Designing a Minibinder against VacJ: Lecture Notes

The most distinctive residue of this site is a tryptophan: a broad aromatic surface on a target helix, with glutamates close by in the sequence and across the site. A binder here has to satisfy both grease and negative charge. The target is VacJ from Oceanospirillales, and the chain used may be only one domain of it.

Target sequence: MKLLNRSAVSLKPTALFVEWANRVNPDEAMALEAFRAEGSIYLFDEVEQEEDFEQWLSLQAVQLFENELAAWEEDEGLWPSVRDYSLFVQWFDVEPQLVCFDVSDQPLMRADLEAL

The tryptophan is Trp72. Around it lie Met30, Ala34, Phe35 and Ala71, along with Glu28, Glu38 and Glu68. A second region is the strand Met109 to Ala111, which leads into a loop ending in Leu113, Glu114, Ala115 and Leu116.

The binder is a 72-residue minibinder.

Starting binder sequence: SVEIDGVPADNILSEIENLEIFLKYLRERLEKYKKELEENDTPQIRRAIRQLKRIIKILEEKLEKLKEEAAQ

Predicted complex (target, then binder):
């Protein structure tokens, strides 16, 4: 078991995200409860105080929002036209976790995703 | 760039090799999730498949550019 020098944030979709996702992909429409069974995890550099987390989140919100939208719909023309922090916090419940462990014996691999 | 266990590639040929290793892993993971979709159709599995397809496309395009650069 290894301790990581990272914190994590979980993003879980709200009804607003799900309504959009079901509208753009009606053949795959599902209930809110099914969408909320799991959320995305994003790792970030550890912060000392909660206001530092909120500041980090406000700076990253557009990138995280667009990554979540891209997972459901590749056509950016179908995304909400405004993708700022205010909309982001309405579309996702944000759940930070301060401590991250890696229990894998396998090498960690990371790739730079330039297109993001 | 692609890092394996925190070690980045130090030249273009090593970068190609690391990227090919990671792409092989991602393609195998995608096939695993495609099989799981047949038995358990959830938003989580659908989202994972969509993300892996998108990421594989990005990394395949990067690999093609690196191979063209290495050939020059």
């Amino acid at each position: 078991m290894k301790l990581l020098n990272r914190s994590a944030v979980s993003l879980k979709p709200t009804a607003l995200f799900v309504e959009w996702a079901n509208r753009v992909n009606p053949d795959e429409a599902m209930a809110l409860e099914a969408f909320r069974a799991e959320g995305s995890i994003y790792l970030f550099d550890e912060v000392e105080q909660e206001e530092d987390f909120e500041q980090w989140l406000s700076l990253q919100a557009v990138q995280l929002f667009e990554n979540e939208l891209a997972a459901w719909e590749e056509d950016e023309g179908l995304w909400p036209s405004v993708r700022d922090y205010s909309l982001f916090v309405q579309w996702f419940d944000v759940e930070p976790q301060l401590v991250c462990f890696d229990v894998s014996d396998q090498p960690l691999m990371r790739a730079d995703l330039e297109a993001l | 760039s692609v890092e394996i266990d925190g070690v980045p590639a130090d030249n273009i040929l090593s970068e190609i090799e690391n990227l090919e290793i990671f792409l092989k892993y991602l393609r195998e993971r995608l096939e695993k999730y495609k099989k799981e979709l047949e038995e358990n159709d959830t938003p989580q599995i659908r989202r994972a498949i969509r993300q892996l397809k998108r990421i594989i496309k990005i990394l395949e395009e990067k690999l093609e550019k690196l191979k063209e650069e290495a050939a020059q």

Its first residues pair with the target strand, backbone to backbone. Helix 1 leans Phe22 and Tyr25 on the target's Met109. Helix 2 runs from Pro43, near Trp72, to Lys62, near the target's last loop. In each trial, one or two mutations are made in the parent, the best design so far. Any effect on binding described in these notes is a computed prediction, the structures are models too, and nothing has been measured.

Trial 1 is Arg47Leu, on helix 2. In the parent, Arg47 hydrogen-bonds to the target's Ser40, forms a salt bridge with Glu68 and rests on Ala71. Introduced into the binder, Arg47Leu is predicted to give an affinity that is conserved, and the parent stays. Leu47 instead lies against Glu38, Gly39 and Trp72. Probably its nonpolar contact with Trp72 helps offset the lost charge pairing.

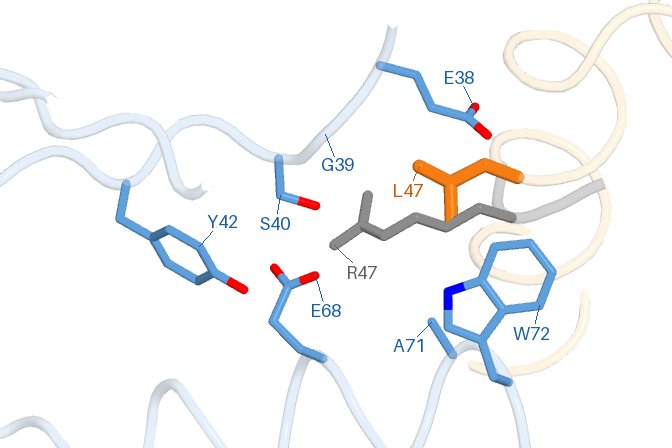
Close-up of Arg47Leu with target residues Ser40, Glu68, Ala71 and Trp72; the old side chain is gray, the new one orange and the target's residues blue. The close-ups each come from a single predicted structure, whose polar contacts are dashed; a bond that most other predictions lack is treated as absent in the text.

Trial 2 is Lys62Gln, near the end of helix 2. Lys62 makes only slight contact with the target's Asp112 and Glu114. The binder with Lys62Gln should, by prediction, bind the target more avidly than the parent, and it becomes the new parent. The Gln62 side chain hydrogen-bonds to the backbone of Asp112 and Glu114, and nearby Ile58 now reaches Leu116. An uncharged polar side chain seems to suit this spot, even beside acidic residues.

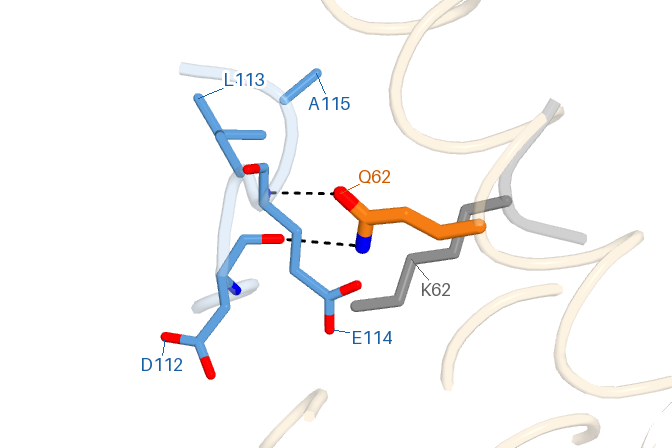
Close-up of Lys62Gln with target residues Asp112 and Glu114.

Trial 3 is Ile58Gly, one turn before Gln62. Ile58 sits against the target's Leu113, Ala115 and Leu116. The computed verdict on Ile58Gly is reduced binding, so the parent stays. Gly58 keeps no steady contact with the target. The likely reason is the loss of nonpolar surface over a nonpolar patch.

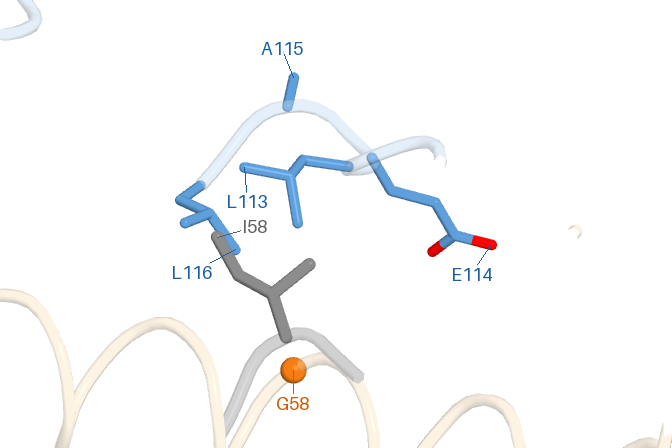
Close-up of Ile58Gly with target residues Leu113, Ala115 and Leu116.

Trial 4 is Asp5Leu, in the loop after the binder's strand. Asp5 touches the target's Pro107 and shares a backbone-to-backbone hydrogen bond with Leu108. Introduced into the binder, Asp5Leu is predicted to give an affinity that is compromised, and the parent stays. Leu5 only grazes Leu108 and Arg110, the backbone bond is gone, and Arg46 loses Met30. The missing backbone bond probably contributes.

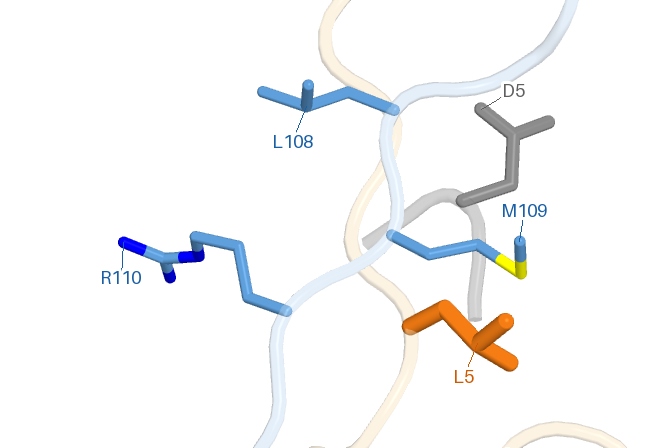
Close-up of Asp5Leu with target residues Leu108, Met109 and Arg110, the old binder laid onto the new pose.

Trial 5 is Lys57Arg, on helix 2. Lys57 has no steady contact with the target. The binder with Lys57Arg should, by prediction, bind the target as avidly as the parent, which is kept. Arg57 forms a salt bridge with the target's Glu74, and Arg54 now touches Glu74 as well. A new charge pair may simply add little here.

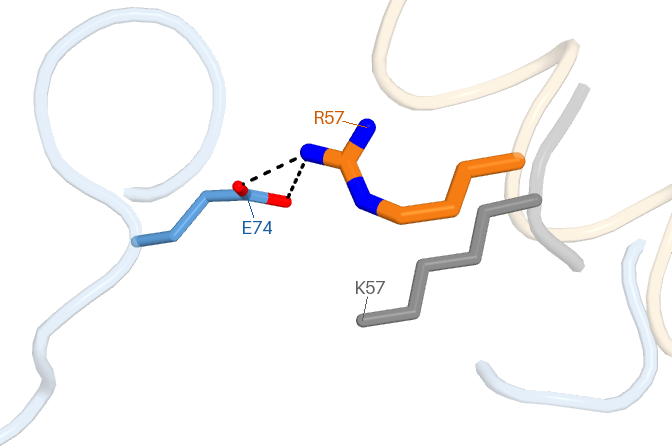
Close-up of Lys57Arg with target residue Glu74.

Trial 6 combines Gln51Asp and Ile55Tyr, one turn apart on helix 2. Gln51 rests on the target's Ala71, and Ile55 on Leu113. The computed verdict on the pair is unchanged binding, and the parent stays. Asp51 scarcely meets Ala71, Tyr55 keeps Leu113, and Ser1 loses its backbone hydrogen bond to Asp112. The two mutations could be neutral or could cancel; this trial cannot say which.

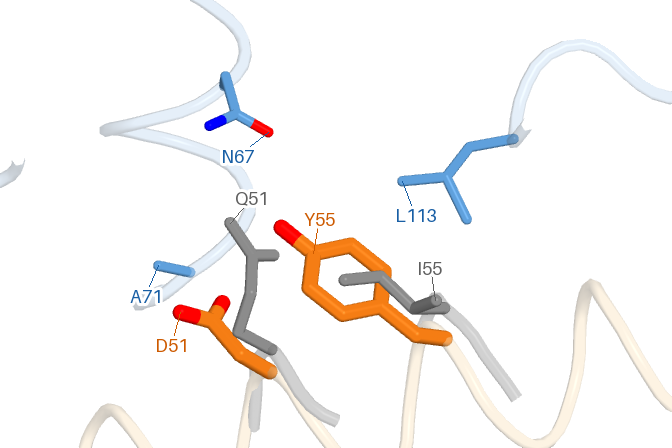
Close-up of Gln51Asp and Ile55Tyr with target residues Asn67, Ala71 and Leu113.

Trial 7 is Gln44Gly, near the start of helix 2. Gln44 lies against the target's Glu38. Introduced into the binder, Gln44Gly is predicted to give an affinity that is improved, and the mutation is carried forward in a new parent. Gly44 has only a faint contact with Glu38. The contacts do not explain the gain, since one is weakened and none is added.

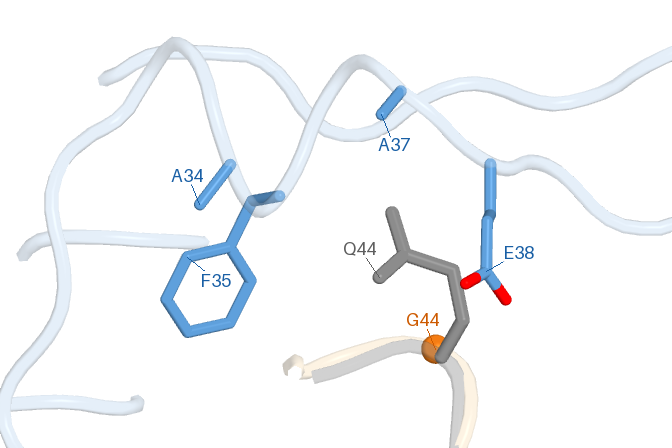
Close-up of Gln44Gly with target residues Ala34, Phe35 and Glu38.

Trial 8 combines Tyr25Leu on helix 1 with Arg50Leu on helix 2. Tyr25 sits on the target's Met109. Arg50 forms a salt bridge with Glu28, covers Ala71 and Trp72, and hydrogen-bonds to the backbone of Trp72. The binder with both mutations should, by prediction, bind the target as avidly as the parent, which is kept. Leu25 hardly meets Met109, while Leu50 still covers Ala71 and Trp72. That surviving nonpolar contact may help, but the pair does not show what either mutation does alone.

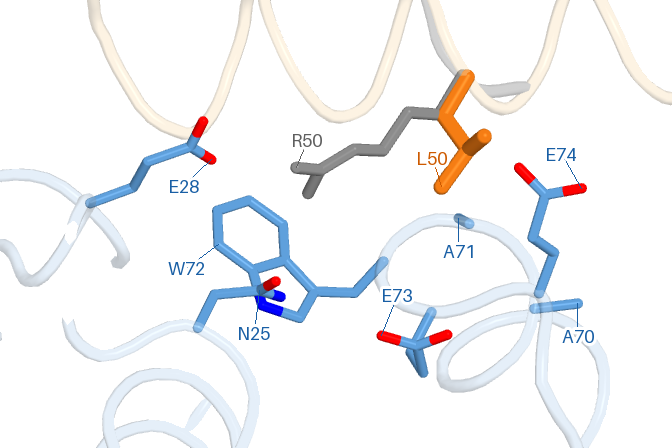
Close-up of Arg50Leu, from the trial that also carries Tyr25Leu, with target residues Glu28, Ala71 and Trp72.

Trial 9 is Gly44His. Gly44 has only that faint contact with the target's Glu38. The computed verdict on Gly44His is reduced binding, and the parent stays. His44 does lie against Glu38, but Arg46 loses its contact with Trp72. A bulkier side chain may disturb its neighbors here, at a cost its own contact does not repay.

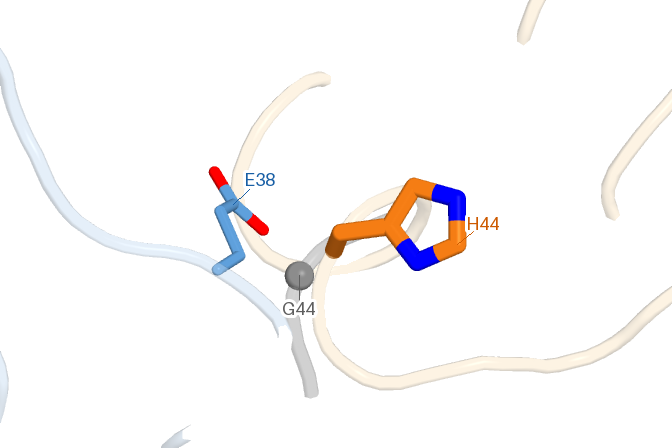
Close-up of Gly44His with target residue Glu38.

Trial 10 is Gln62Met. The Gln62 side chain hydrogen-bonds to the backbone of the target's Asp112 and Glu114. Introduced into the binder, Gln62Met is predicted to give an affinity that is compromised, and the parent stays. Met62 turns to Leu116. Ser1 loses its backbone hydrogen bond to Asp112, Arg46 loses Trp72, and Ile58 loses Ala115. A likely reason is that methionine cannot replace glutamine's hydrogen bonds.

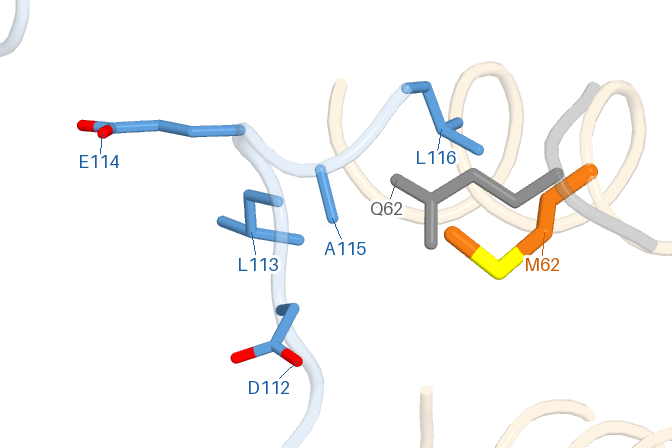
Close-up of Gln62Met with target residues Asp112, Glu114 and Leu116.

Trial 11 combines Pro43Phe and Arg47Leu, one turn apart on helix 2. Pro43 nestles among the target's Met30, Ala34, Phe35 and Trp72. Arg47, in this parent, hydrogen-bonds to the backbone of Glu38 and covers Ala71 and Trp72. The binder with both mutations should, by prediction, bind the target less avidly than the parent, which is kept. Phe43 gains Glu38 but loses Ala34, Leu47 makes only weak contacts, and Arg46 loses Trp72. Arg47Leu alone was neutral in an earlier parent, which casts suspicion on Pro43Phe or on the combination without settling the matter.

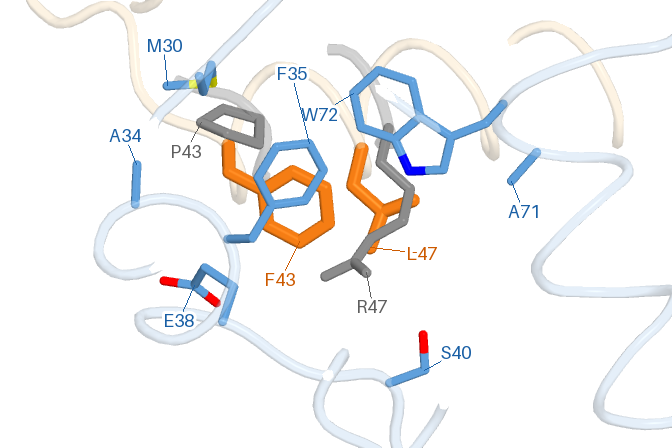
Close-up of Pro43Phe and Arg47Leu with target residues Met30, Ala34, Phe35, Glu38 and Trp72.

Trial 12 is Ile58Tyr. Ile58 covers the target's Leu113, Ala115 and Leu116. The computed verdict on Ile58Tyr is improved binding, and it becomes the new parent. Tyr58 covers the same three residues, while hydrogen bonds are lost elsewhere: Ser1 to Asp112, Arg54 to Asn67, and Gln62 to the backbone of Asp112. The larger aromatic side chain may cover the patch more fully, though the contacts alone do not prove it.

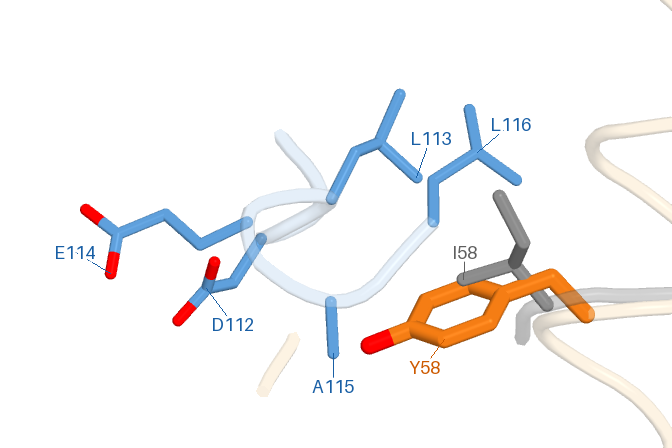
Close-up of Ile58Tyr with target residues Leu113, Ala115 and Leu116.

Trial 13 is Pro43Val. Pro43 touches the target's Met30, Ala34, Phe35 and Trp72. Introduced into the binder, Pro43Val is predicted to give an affinity that is conserved, and the parent stays. Val43 keeps all four contacts, while Arg47 loses Ala71. One compact nonpolar side chain seems to stand in for another.

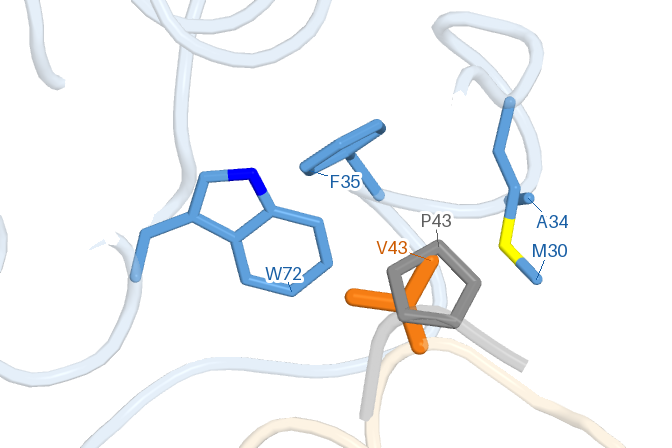
Close-up of Pro43Val with target residues Met30, Ala34, Phe35 and Trp72.

Trial 14 combines Glu3Trp, in the binder's strand, with Asp5Ile, in the loop after it. Glu3 pairs with the target's Arg110 through both a backbone-to-backbone hydrogen bond and a salt bridge. Asp5 touches Pro107 and bonds backbone to backbone with Leu108. The binder with both mutations should, by prediction, bind the target less avidly than the parent, which is kept. Trp3 has no steady contact, Ile5 rests on Leu108, and Tyr25 loses Met109. The lost pairing along the strand is a plausible cause, but the two mutations' shares cannot be separated.

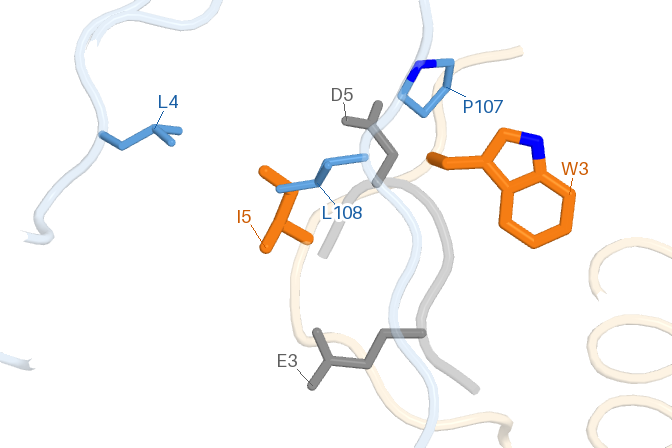
Close-up of Glu3Trp and Asp5Ile with target residues Leu4, Pro107 and Leu108, the old binder laid onto the new pose.

Trial 15 is Arg46Ala, on helix 2. Arg46 forms a salt bridge with the target's Glu28 and also touches Met30. The computed verdict on Arg46Ala is reduced binding, and the parent stays. Ala46 just brushes Trp72. Alanine has neither the charge nor the length to replace arginine beside a glutamate, which probably accounts for the drop.

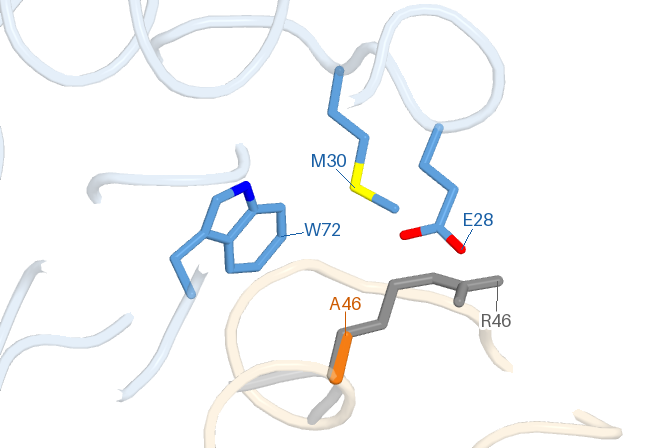
Close-up of Arg46Ala with target residues Glu28, Met30 and Trp72.

Trial 16 is Arg47Lys. Arg47 now forms salt bridges with the target's Glu38 and Glu68, hydrogen-bonds to Ser40 and rests on Ser40 and Ala71. Introduced into the binder, Arg47Lys is predicted to give an affinity that is conserved, and the parent stays. Lys47 keeps Ser40, Glu68 and Ala71 but gives up the salt bridge with Glu38. Keeping the positive charge probably preserves most of what matters.

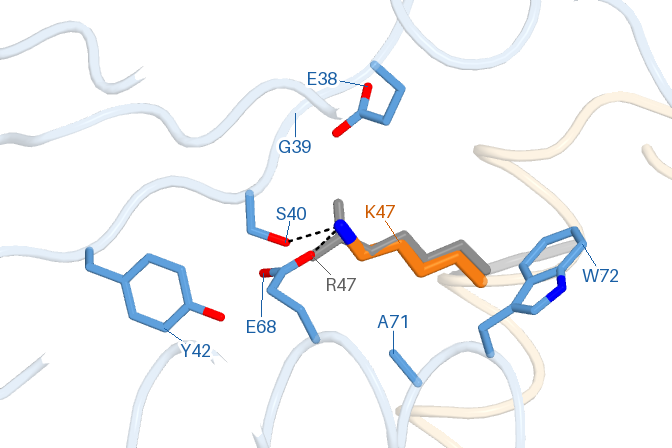
Close-up of Arg47Lys with target residues Glu38, Ser40, Glu68 and Ala71.

Trial 17 is Gly6Tyr, in the loop after the strand. Gly6 barely meets the target's Leu108. The binder with Gly6Tyr should, by prediction, bind the target less avidly than the parent, which is kept. Tyr6 has only a marginal contact with Arg110. Glu3 gains a salt bridge with the target's Lys2, but the backbone-to-backbone bonds of Ser1 with Asp112 and Glu3 with Arg110 disappear, as does Val2's contact with Ala111. The bulk of tyrosine may be what upsets the strand.

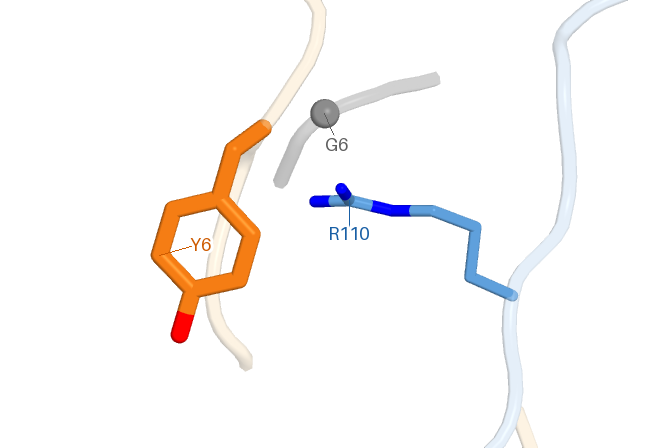
Close-up of Gly6Tyr with target residue Arg110.

Trial 18 combines Phe22Asn and Tyr25Leu on helix 1. Phe22 covers the target's Met109 and Ala111, and Tyr25 covers Met109. The computed verdict on the pair is reduced binding, and the parent stays. Asn22 and Leu25 both still touch Met109, Ile21 joins them, and the contact with Ala111 is lost. Placing a polar side chain against nonpolar residues may be the cost, though Tyr25Leu could share the blame.

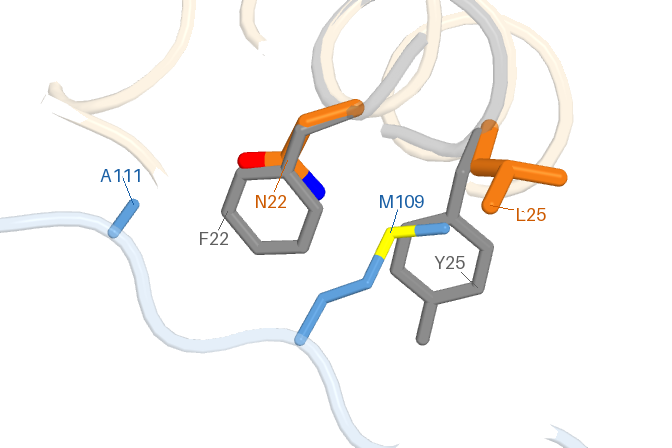
Close-up of Phe22Asn and Tyr25Leu with target residues Met109 and Ala111.

Trial 19 combines Pro43Val and Arg47Lys, each already tried alone in this same parent. Pro43 touches the target's Met30, Ala34, Phe35 and Trp72; Arg47 pairs with Glu38 and Glu68, hydrogen-bonds to Ser40 and rests on Ala71. Introduced together, they are predicted to give an affinity that is improved, and the pair becomes the new parent. Val43 keeps its four contacts. Lys47 keeps Ser40, Glu68 and Ala71 and adds Trp72, while the Gln51 side chain now hydrogen-bonds to the backbone of Asn67. Since each mutation was neutral alone, the gain belongs to the combination, and the contacts explain it only in part.

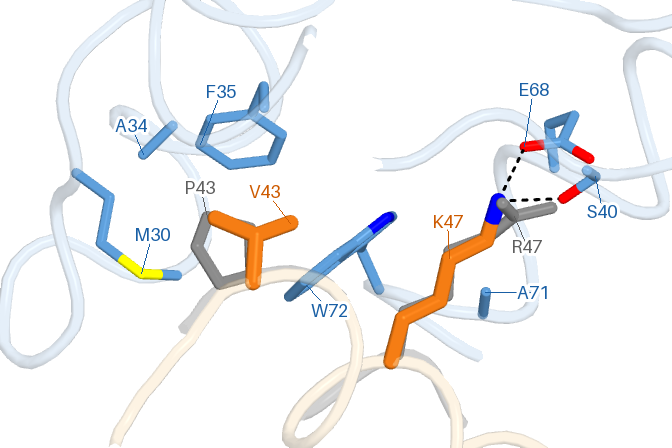
Close-up of Pro43Val and Arg47Lys with target residues Met30, Phe35, Ser40, Glu68 and Trp72.

The last parent is the overall best. It differs from the starting design by Pro43Val, Gln44Gly, Arg47Lys, Ile58Tyr and Lys62Gln, and its predicted advantage over that design is large.

Final binder sequence: SVEIDGVPADNILSEIENLEIFLKYLRERLEKYKKELEENDTVGIRKAIRQLKRIIKYLEEQLEKLKEEAAQ

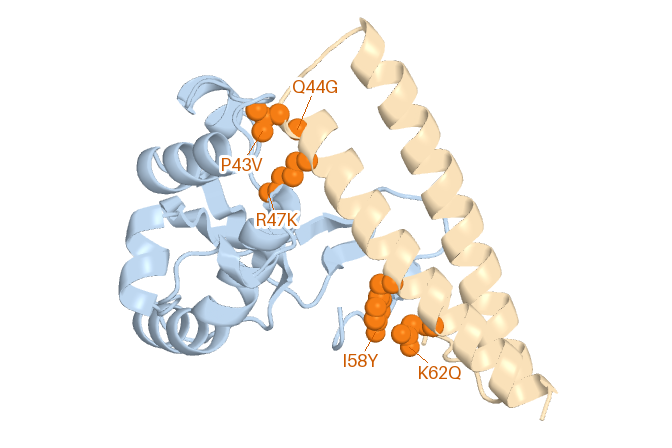
The whole final complex, with the target pale blue, the binder pale orange and the side chains that differ from the start shown as orange spheres.

What does this target want from a binder? Around Trp72, the predictions favor a compact nonpolar side chain at position 43, where proline and valine both serve; phenylalanine was tried only in a losing pair. They favor arginine at 46, facing the target's Glu28. Position 47 is more forgiving: arginine, lysine and, in the first parent, leucine come out level, and lysine does best alongside Val43. Position 44 is best left as glycine, as both larger side chains tried there fare worse.

At the target's last loop, position 58 wants nonpolar bulk, with tyrosine ahead of isoleucine and glycine well suited to neither role. Position 62 favors glutamine over lysine and methionine, although in the final model Gln62 no longer holds a steady contact, so its reason for helping is less certain there.

Along the target strand, the predictions favor leaving the binder's first residues able to pair backbone to backbone. That means keeping Asp5 and the small Gly6, and probably Glu3, which was changed only together with Asp5. Phe22 looks worth keeping against Met109 and Ala111, though its replacement was never tested alone. What to avoid, then, is bulk at positions 6 and 44, the loss of charge at 46, and the loss of nonpolar cover at 58. A new contact is not a gain in itself: Arg57 and His44 each add one, and neither is predicted to improve binding.